Designing a minibinder against a DUF3617 family protein

The surface to be covered is mostly a sheet of target strands, rich in basic and greasy side chains, with a few loops along its edge. It belongs to a DUF3617 family protein from a Thermodesulfobacteriales bacterium, and the binder is a 93-residue minibinder. Every structure and every change in binding described here is computed, not measured at the bench, so whether any design really binds is unknown.

Target sequence: MNKFPRKWRYKQLFKLSLIVSFAVLASFSTAWAEESLPVVPGLYSVKSTTSSNLSPEPKSVTEEHCIPIDTFTPSMTLPDATCTATNVKKSGNKLRFDITCPGNVERPPMTGKAEVVTTKSTLNIKMEIVNTFEDKVYSVNSLSEGKRIGDCKK
Starting binder sequence: SDELELLGVEVTDEDGNIVKAIFPVRWIDEDGVDAFANVPYDADGDNEWSLLTNEDGEVRAKAVVIQNEDGDLVLQLFDLETFTLTAFLLEPD

Folding the sequences together gives this model.
């Protein structure tokens, strides 16, 4: 056995933010009618609180988002175009569904669950995302609490 | 940053496989905060997260080194402020 100090180069493989942000303009796969919820179009103030098994404390961010249409679909919660919503169940003003994102050379695969609740003036999204990379599991739970504050600005 | 340059200490078997190592990790976040840890690796052990602390003792990030399926060592770093996971391939210079 040999023990030597030596220089090591650290080549970045990927960088992934686990803070889940509400996205309005997600891409869709072509499909028959997607379950949806009615939502009042407008400018929403959204407080997102995120917790992770990797952090002792949650983080909160408040952002404004314009919702320009009157329907909310699972695709609007997807992190990117490679993700798919499945097992979509609607009950009253609530949607529940699974999220699956395939891995690629630049990021690990992700799976998750979401629950969306809308009223005439609110939008609430609860999301759980799980990733596994090189035998480590990391998970994120987020709660986005949106309140309509007016019309979208233009 | 992918430009970290560090002196590691490694122990190899007779075939040159890394059995144990210590990787000093110095990390400067986007706000310019400097944090550091010596991150151990054990080929036969469960490798756990090491805490990166700044000069004031505040924990700013966590890091772990894991061997992937190709036999390479990969450093995973989690930024506790931004919840950002970054992975680095470790290559001897």

In the starting model, binder strand 7 (F83 to P92) runs along target residues R6 to L18, pairing backbone to backbone at several points. Binder strand 1 (L4 to V11) lies near target R6, K7, W8 and Y10. Binder strands 5 and 6 reach toward target L13, L54, F133 and K136. Each mutant below is built on the running best, which at first is the starting design.

1. Q: Would L7->D, in binder strand 1, be a predicted gain or a predicted loss for binding to the target?
A: A predicted loss. L7 rests against target K7 in the running best. An acid near a basic residue sounds favorable, but the model places D7 without confidence, so the contacts don't explain the result. One inference is that the lost greasy surface matters more here than the added charge. The running best stays as it is.

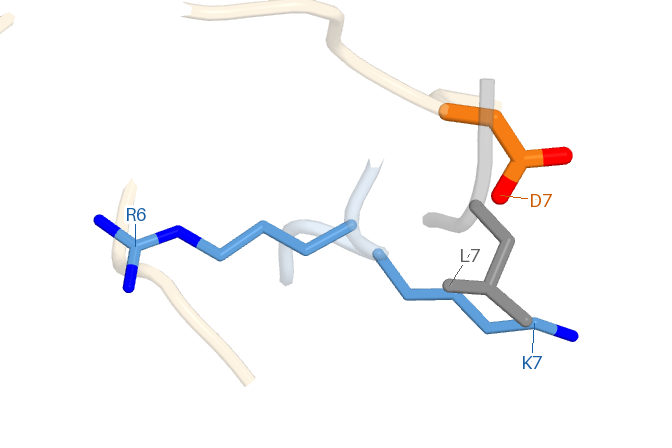
L7->D, with the old side chain gray, the new one orange and the target's R6 and K7 blue. The close-ups each come from a single predicted structure, whose polar contacts are dashed; some don't hold up in repeat predictions, and the text doesn't count them.

2. Q: Could I trouble you to assess whether L51->P, in binder strand 4, turns this binder into a better or a worse predicted binder?
A: A better one, by prediction, and it becomes the running best. Neither L51 nor P51 has a steady contact with the target. Elsewhere, binder E10 now lies against target R6, and binder L73 against target W8. Proline is stiff, so the effect may come through the binder's own shape, but the contacts can't confirm that.

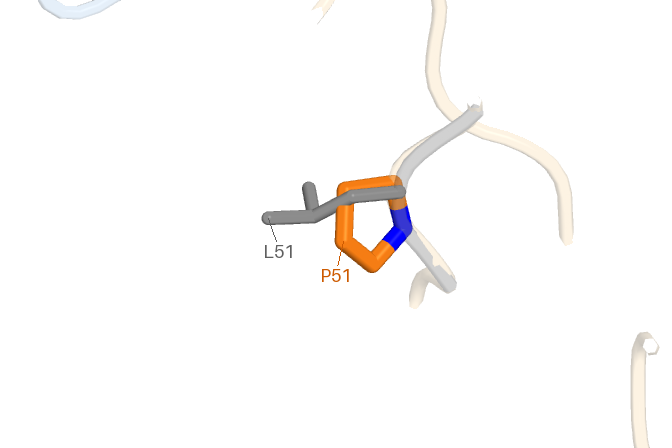
L51->P, with no target residue close enough to be drawn.

3. Q: True or false: compared with the running best, G8->I/L85->P changes predicted binding to the target very little?
A: False; predicted binding deteriorates badly. G8, in strand 1, only grazes target P5. L85, in strand 7, pairs with target L16 through its backbone and covers F14 and L18. Neither new residue is placed with confidence. Proline has no backbone N-H, so P85 probably suits a paired strand poorly, though the two mutations are not separated. The running best is unchanged.

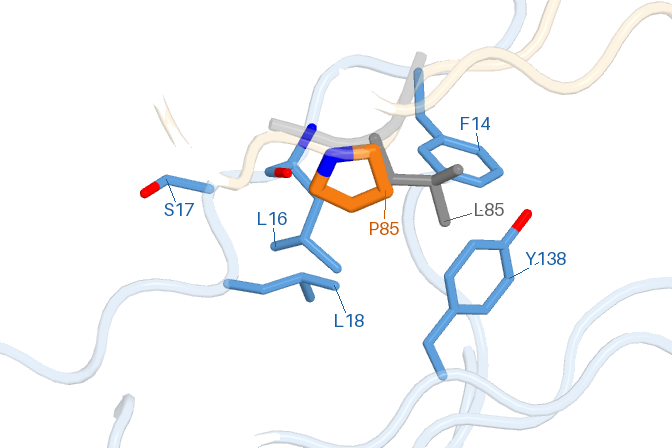
L85->P, laid onto the earlier design's pose, with the target's F14, L16, S17, L18 and Y138.

4. Q: Would K62->D, in binder strand 5, be a predicted gain or a predicted loss for binding to the target?
A: A predicted loss, and a large one. K62 has no steady target contact in the running best, although in the starting design its side chain hydrogen-bonds to the backbone of target L54. D62 has no confident placement. The target site includes the acidic residues E63 and E64, so a switch from positive to negative charge may be unwelcome; that is an inference, not something the contacts show. The mutation is dropped.

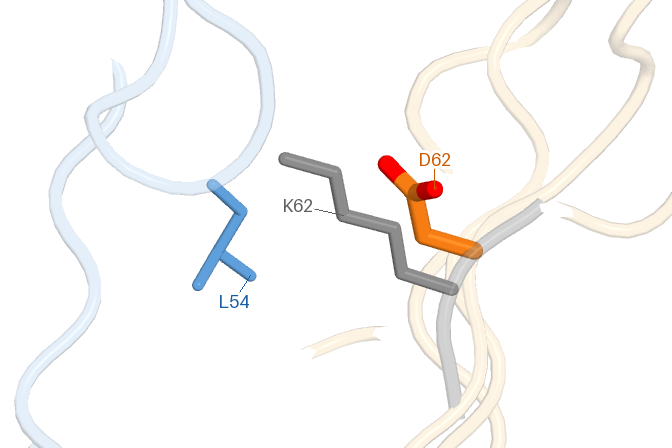
K62->D, with the target's L54.

5. Q: Could I trouble you to assess whether G8->A/Q76->A, in strands 1 and 6, turns this binder into a better or a worse predicted binder?
A: A much worse one, by prediction. Yet the contacts look healthy: A8 pairs with the backbone of target R6 and touches W8, while A76 rests on F133. Binder E5 also gains a salt bridge with target K7. The one listed loss is binder F78's contact with target L18, which hardly seems enough. The contacts leave this result unexplained, and neither mutation can be singled out. The running best stands.

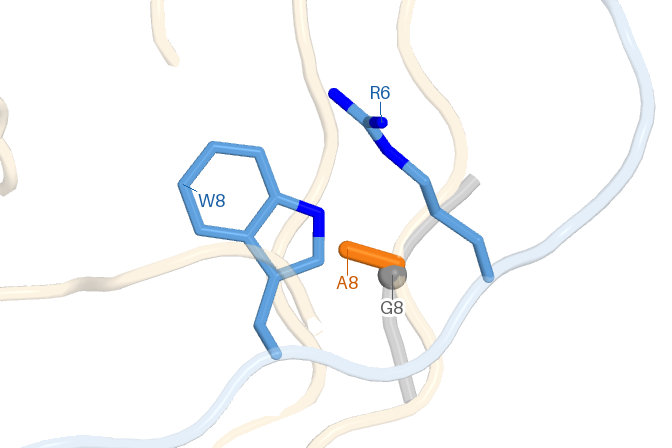
G8->A, with the target's R6 and W8.

6. Q: True or false: compared with the running best, G8->A/V74->F, in strands 1 and 6, changes predicted binding to the target very little?
A: False; predicted binding improves, and the pair is carried forward. A8 again pairs with the backbone of target R6. V74 touches only target L13, whereas F74 reaches L13, L54 and Y138. The larger aromatic side chain probably covers more greasy surface. The whole pose shifts too, and binder W49 gains a side-chain hydrogen bond to the backbone of S60, so the credit stays shared.

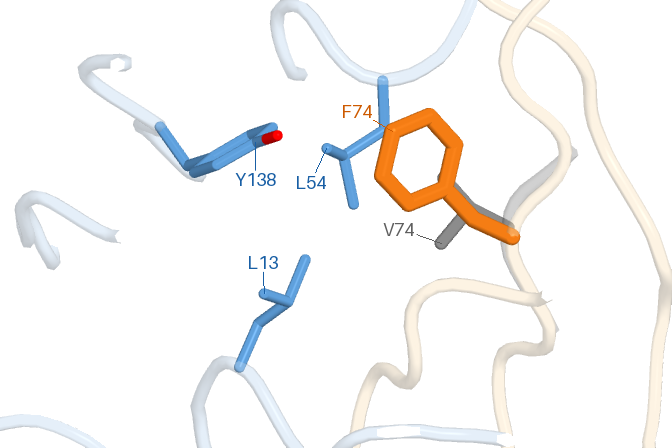
V74->F, with the old binder laid onto the new pose and the target's L13, L54 and Y138.

7. Q: Would L73->F/F83->E, in strands 6 and 7, be a predicted gain or a predicted loss for binding to the target?
A: A predicted loss, and a large one. F73 still covers target W8, as L73 does. F83 covers I19, V46, E63, E64 and H65; E83 keeps only the backbone pairing with L18. Putting an acid near E63 and E64 likely adds repulsion where greasy contact is lost. The pose also shifts, and binder K62 loses its salt bridge with E63, so the blame isn't cleanly assigned. The running best remains.

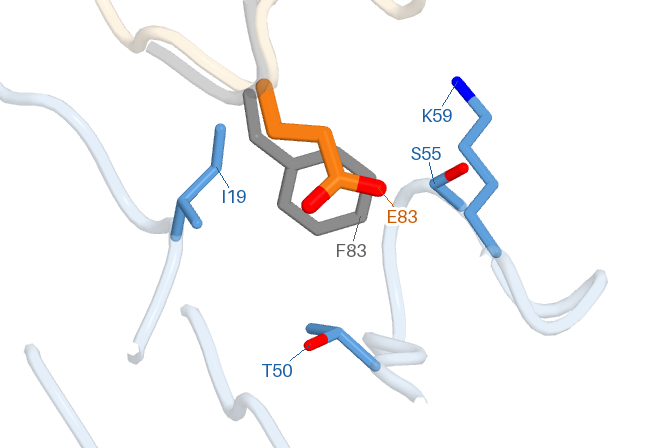
F83->E, with the old binder laid onto the new pose and the target's I19, T50, S55 and K59.

8. Q: Could I trouble you to assess whether E10->K/F23->M, in strands 1 and 2, turns this binder into a better or a worse predicted binder?
A: A worse one, by prediction. E10 forms a salt bridge with target R6 and also meets W8; K10 barely reaches W8. M23 still covers W8, as F23 does. A lysine facing R6 sets like charges near each other, a plausible cause, though the mutations come together. Neither is kept.

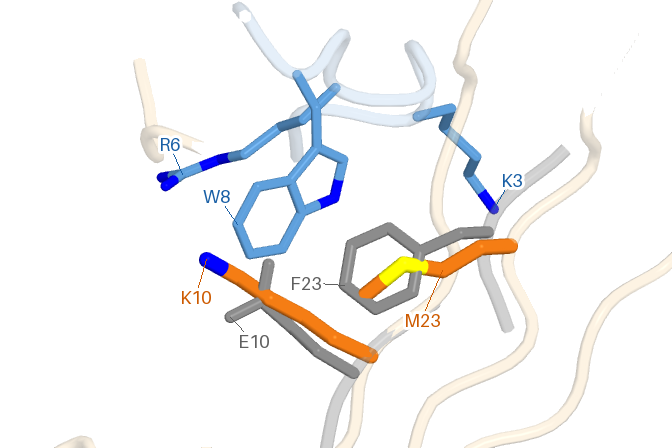
E10->K/F23->M, with the target's K3, R6 and W8.

9. Q: True or false: compared with the running best, P24->L/F36->Y/V64->L, in strands 2, 3 and 5, changes predicted binding to the target very little?
A: False; predicted binding improves, and all three mutations join the running best. L24 now rests on target P5, which P24 doesn't steadily touch. L64 covers K59, where V64 only grazes it. Position 36 has no steady target contact before or after. The larger greasy side chains at 24 and 64 may help by covering more surface, but no single mutation is isolated.

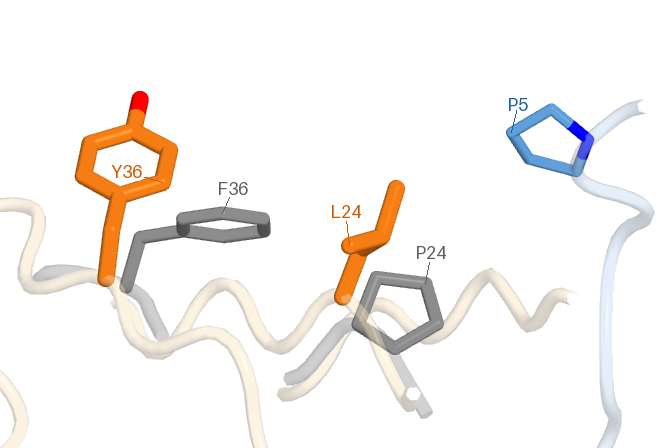
P24->L/F36->Y, with the target's P5.

10. Q: Would L7->D, now made in the newer running best, be a predicted gain or a predicted loss for binding to the target?
A: Neither one; the prediction is about level. L7 touches target P5, R6 and K7, and D7 keeps R6 and K7 but gives up P5. Attraction between the acid and those two basic residues may offset the lost greasy contact. The same mutation is a predicted loss in the starting design, so its effect depends on the surrounding design. The running best keeps L7.

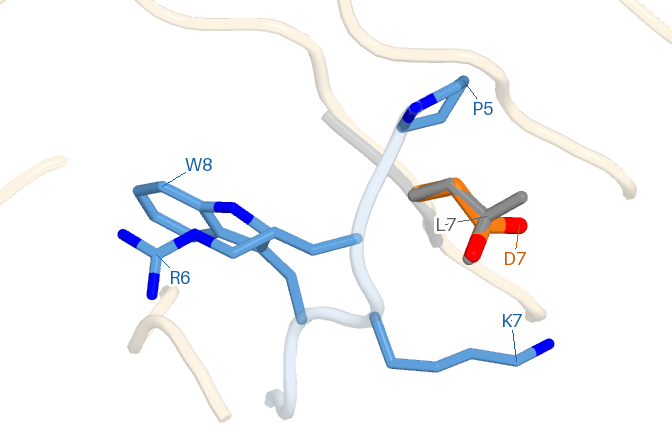
L7->D, with the target's P5, R6, K7 and W8.

11. Q: Could I trouble you to assess whether E10->N, in binder strand 1, turns this binder into a better or a worse predicted binder?
A: Neither; it stays comparable by prediction. E10 has its salt bridge with target R6 and contact with W8, while N10 only brushes M1, N2 and W8. Losing the salt bridge seems to cost little here. Asparagine is neutral, so unlike lysine it brings no repulsion toward R6. E10 stays in the running best.

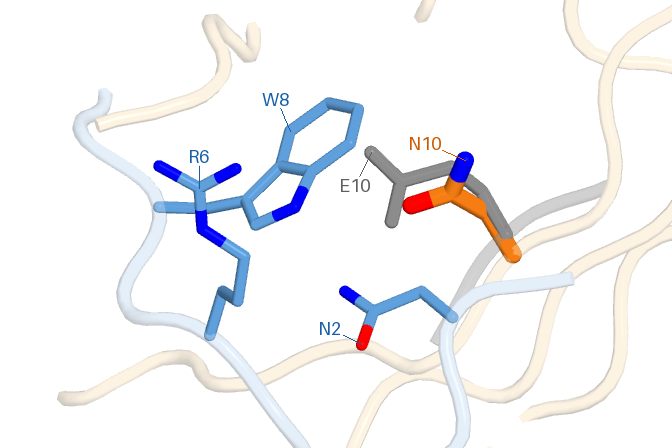
E10->N, with the target's N2, R6 and W8.

12. Q: True or false: compared with the running best, L85->M, in binder strand 7, changes predicted binding to the target very little?
A: False; predicted binding deteriorates badly. M85 keeps the backbone pairing with target L16, but its side chain leaves L16 and L18 for Y138. Methionine is also greasy, so the difference may lie in shape and fit rather than polarity. Contacts with target K59 from binder D46 and N47 vanish as well. The running best keeps L85.

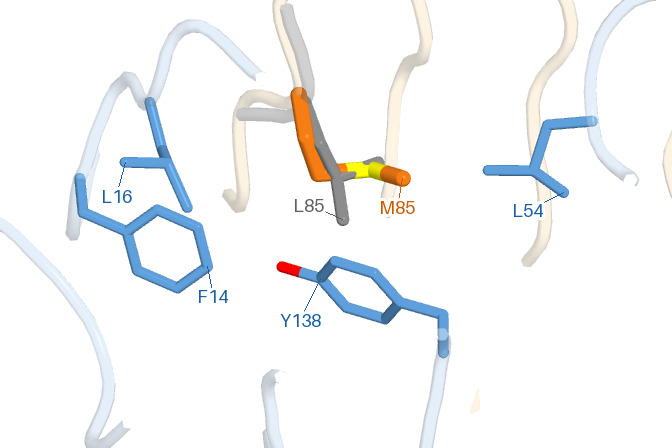
L85->M, with the old binder laid onto the new pose and the target's F14, L16, L54 and Y138.

13. Q: Would E91->V, near the end of binder strand 7, be a predicted gain or a predicted loss for binding to the target?
A: Neither one; predicted binding is about the same. E91 pairs with the backbone of target R9 and forms a salt bridge with it. V91 keeps the backbone pairing and rests against R9, which may make up for the missing charge. The running best does not change.

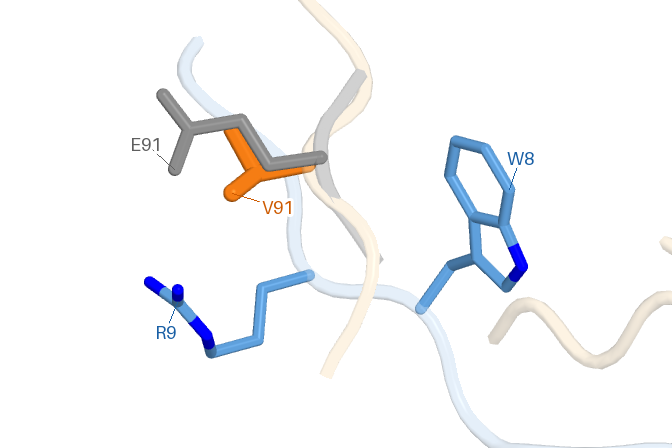
E91->V, with the target's W8 and R9.

14. Q: Could I trouble you to assess whether Q76->A/T82->S, in strand 6 and a nearby loop, turns this binder into a better or a worse predicted binder?
A: A better one, by prediction, and it becomes the running best. Q76 only grazes target T50 and L54, and A76 has no steady contact; S82 brushes V20 and S21 just as T82 does. Binder W49 regains its side-chain hydrogen bond to the backbone of S60, while D46 and N47 lose their contacts with K59. These small changes don't clearly explain the gain. Q76->A also appears in a much worse mutant, so its effect seems to depend on its company.

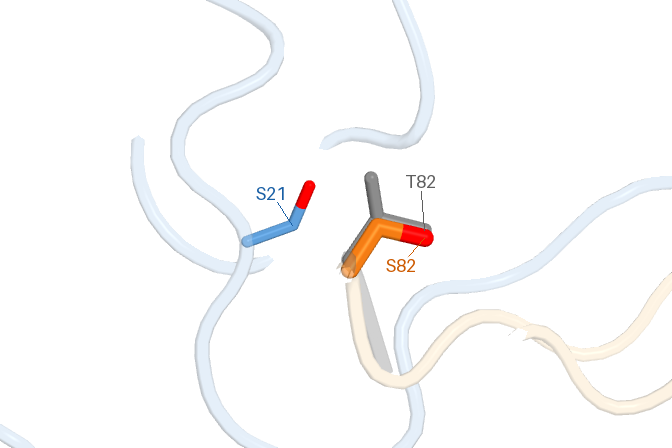
T82->S, with the target's S21.

15. Q: True or false: compared with the running best, F83->L/F88->Q/L89->Y, all in binder strand 7, changes predicted binding to the target very little?
A: False; predicted binding deteriorates badly. L83 keeps I19, E63 and H65 but loses V46. Q88 gains a side-chain hydrogen bond to the backbone of target Q12 but gives up K11. Y89 holds the same contacts as L89. Less greasy, aromatic cover at 83 and 88 may be the cost, though the three mutations are not separated. None is kept.

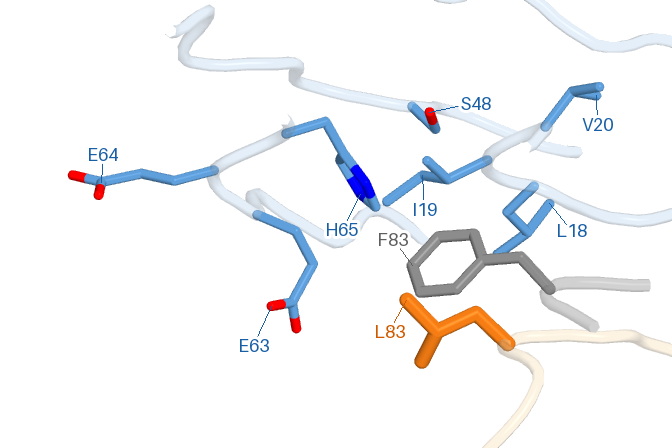
F83->L, with the target's L18, I19, V20, S48, E63, E64 and H65.

The overall best is therefore the mutant carrying Q76->A/T82->S on top of G8->A, P24->L, F36->Y, L51->P, V64->L and V74->F. It is predicted to be far better than the starting design.

Final binder sequence: SDELELLAVEVTDEDGNIVKAIFLVRWIDEDGVDAYANVPYDADGDNEWSPLTNEDGEVRAKALVIQNEDGDLFLALFDLESFTLTAFLLEPD

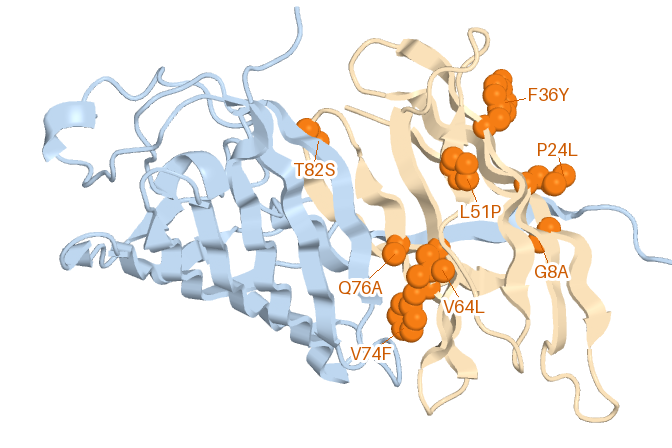
The whole final complex, with the target pale blue, the binder pale orange and the side chains that differ from the start shown as orange spheres.

What does this target want from a binder? The predictions favor a strand 7 that stays paired with target residues R9 to L18. Position 85 does best as leucine: methionine fares much worse alone, and proline does in a pair. Position 83 favors phenylalanine over I19, V46 and H65; both mutants that replace it, with glutamate or leucine, fall far behind, though always alongside other mutations.

Around target W8, greasy side chains at binder positions 18, 23, 73, 90 and 92 form a cluster worth keeping. A large aromatic at 74 and leucines at 24 and 64 appear in improved mutants, with the credit shared.

Near the basic residues R6, K7 and R9, acids at 10, 91 and 93 are suitable, but those at 10 and 91 can be swapped for N and V respectively with little predicted change. Lysine at 10 is best avoided, with the doubt that it was tried only beside F23->M. At position 62, keep the positive charge, which meets target E63 in the final model; aspartate there is predicted to be much worse. Finally, retest mutations as the design changes: L7->D shows that the same mutation can be costly in one design and nearly neutral in another.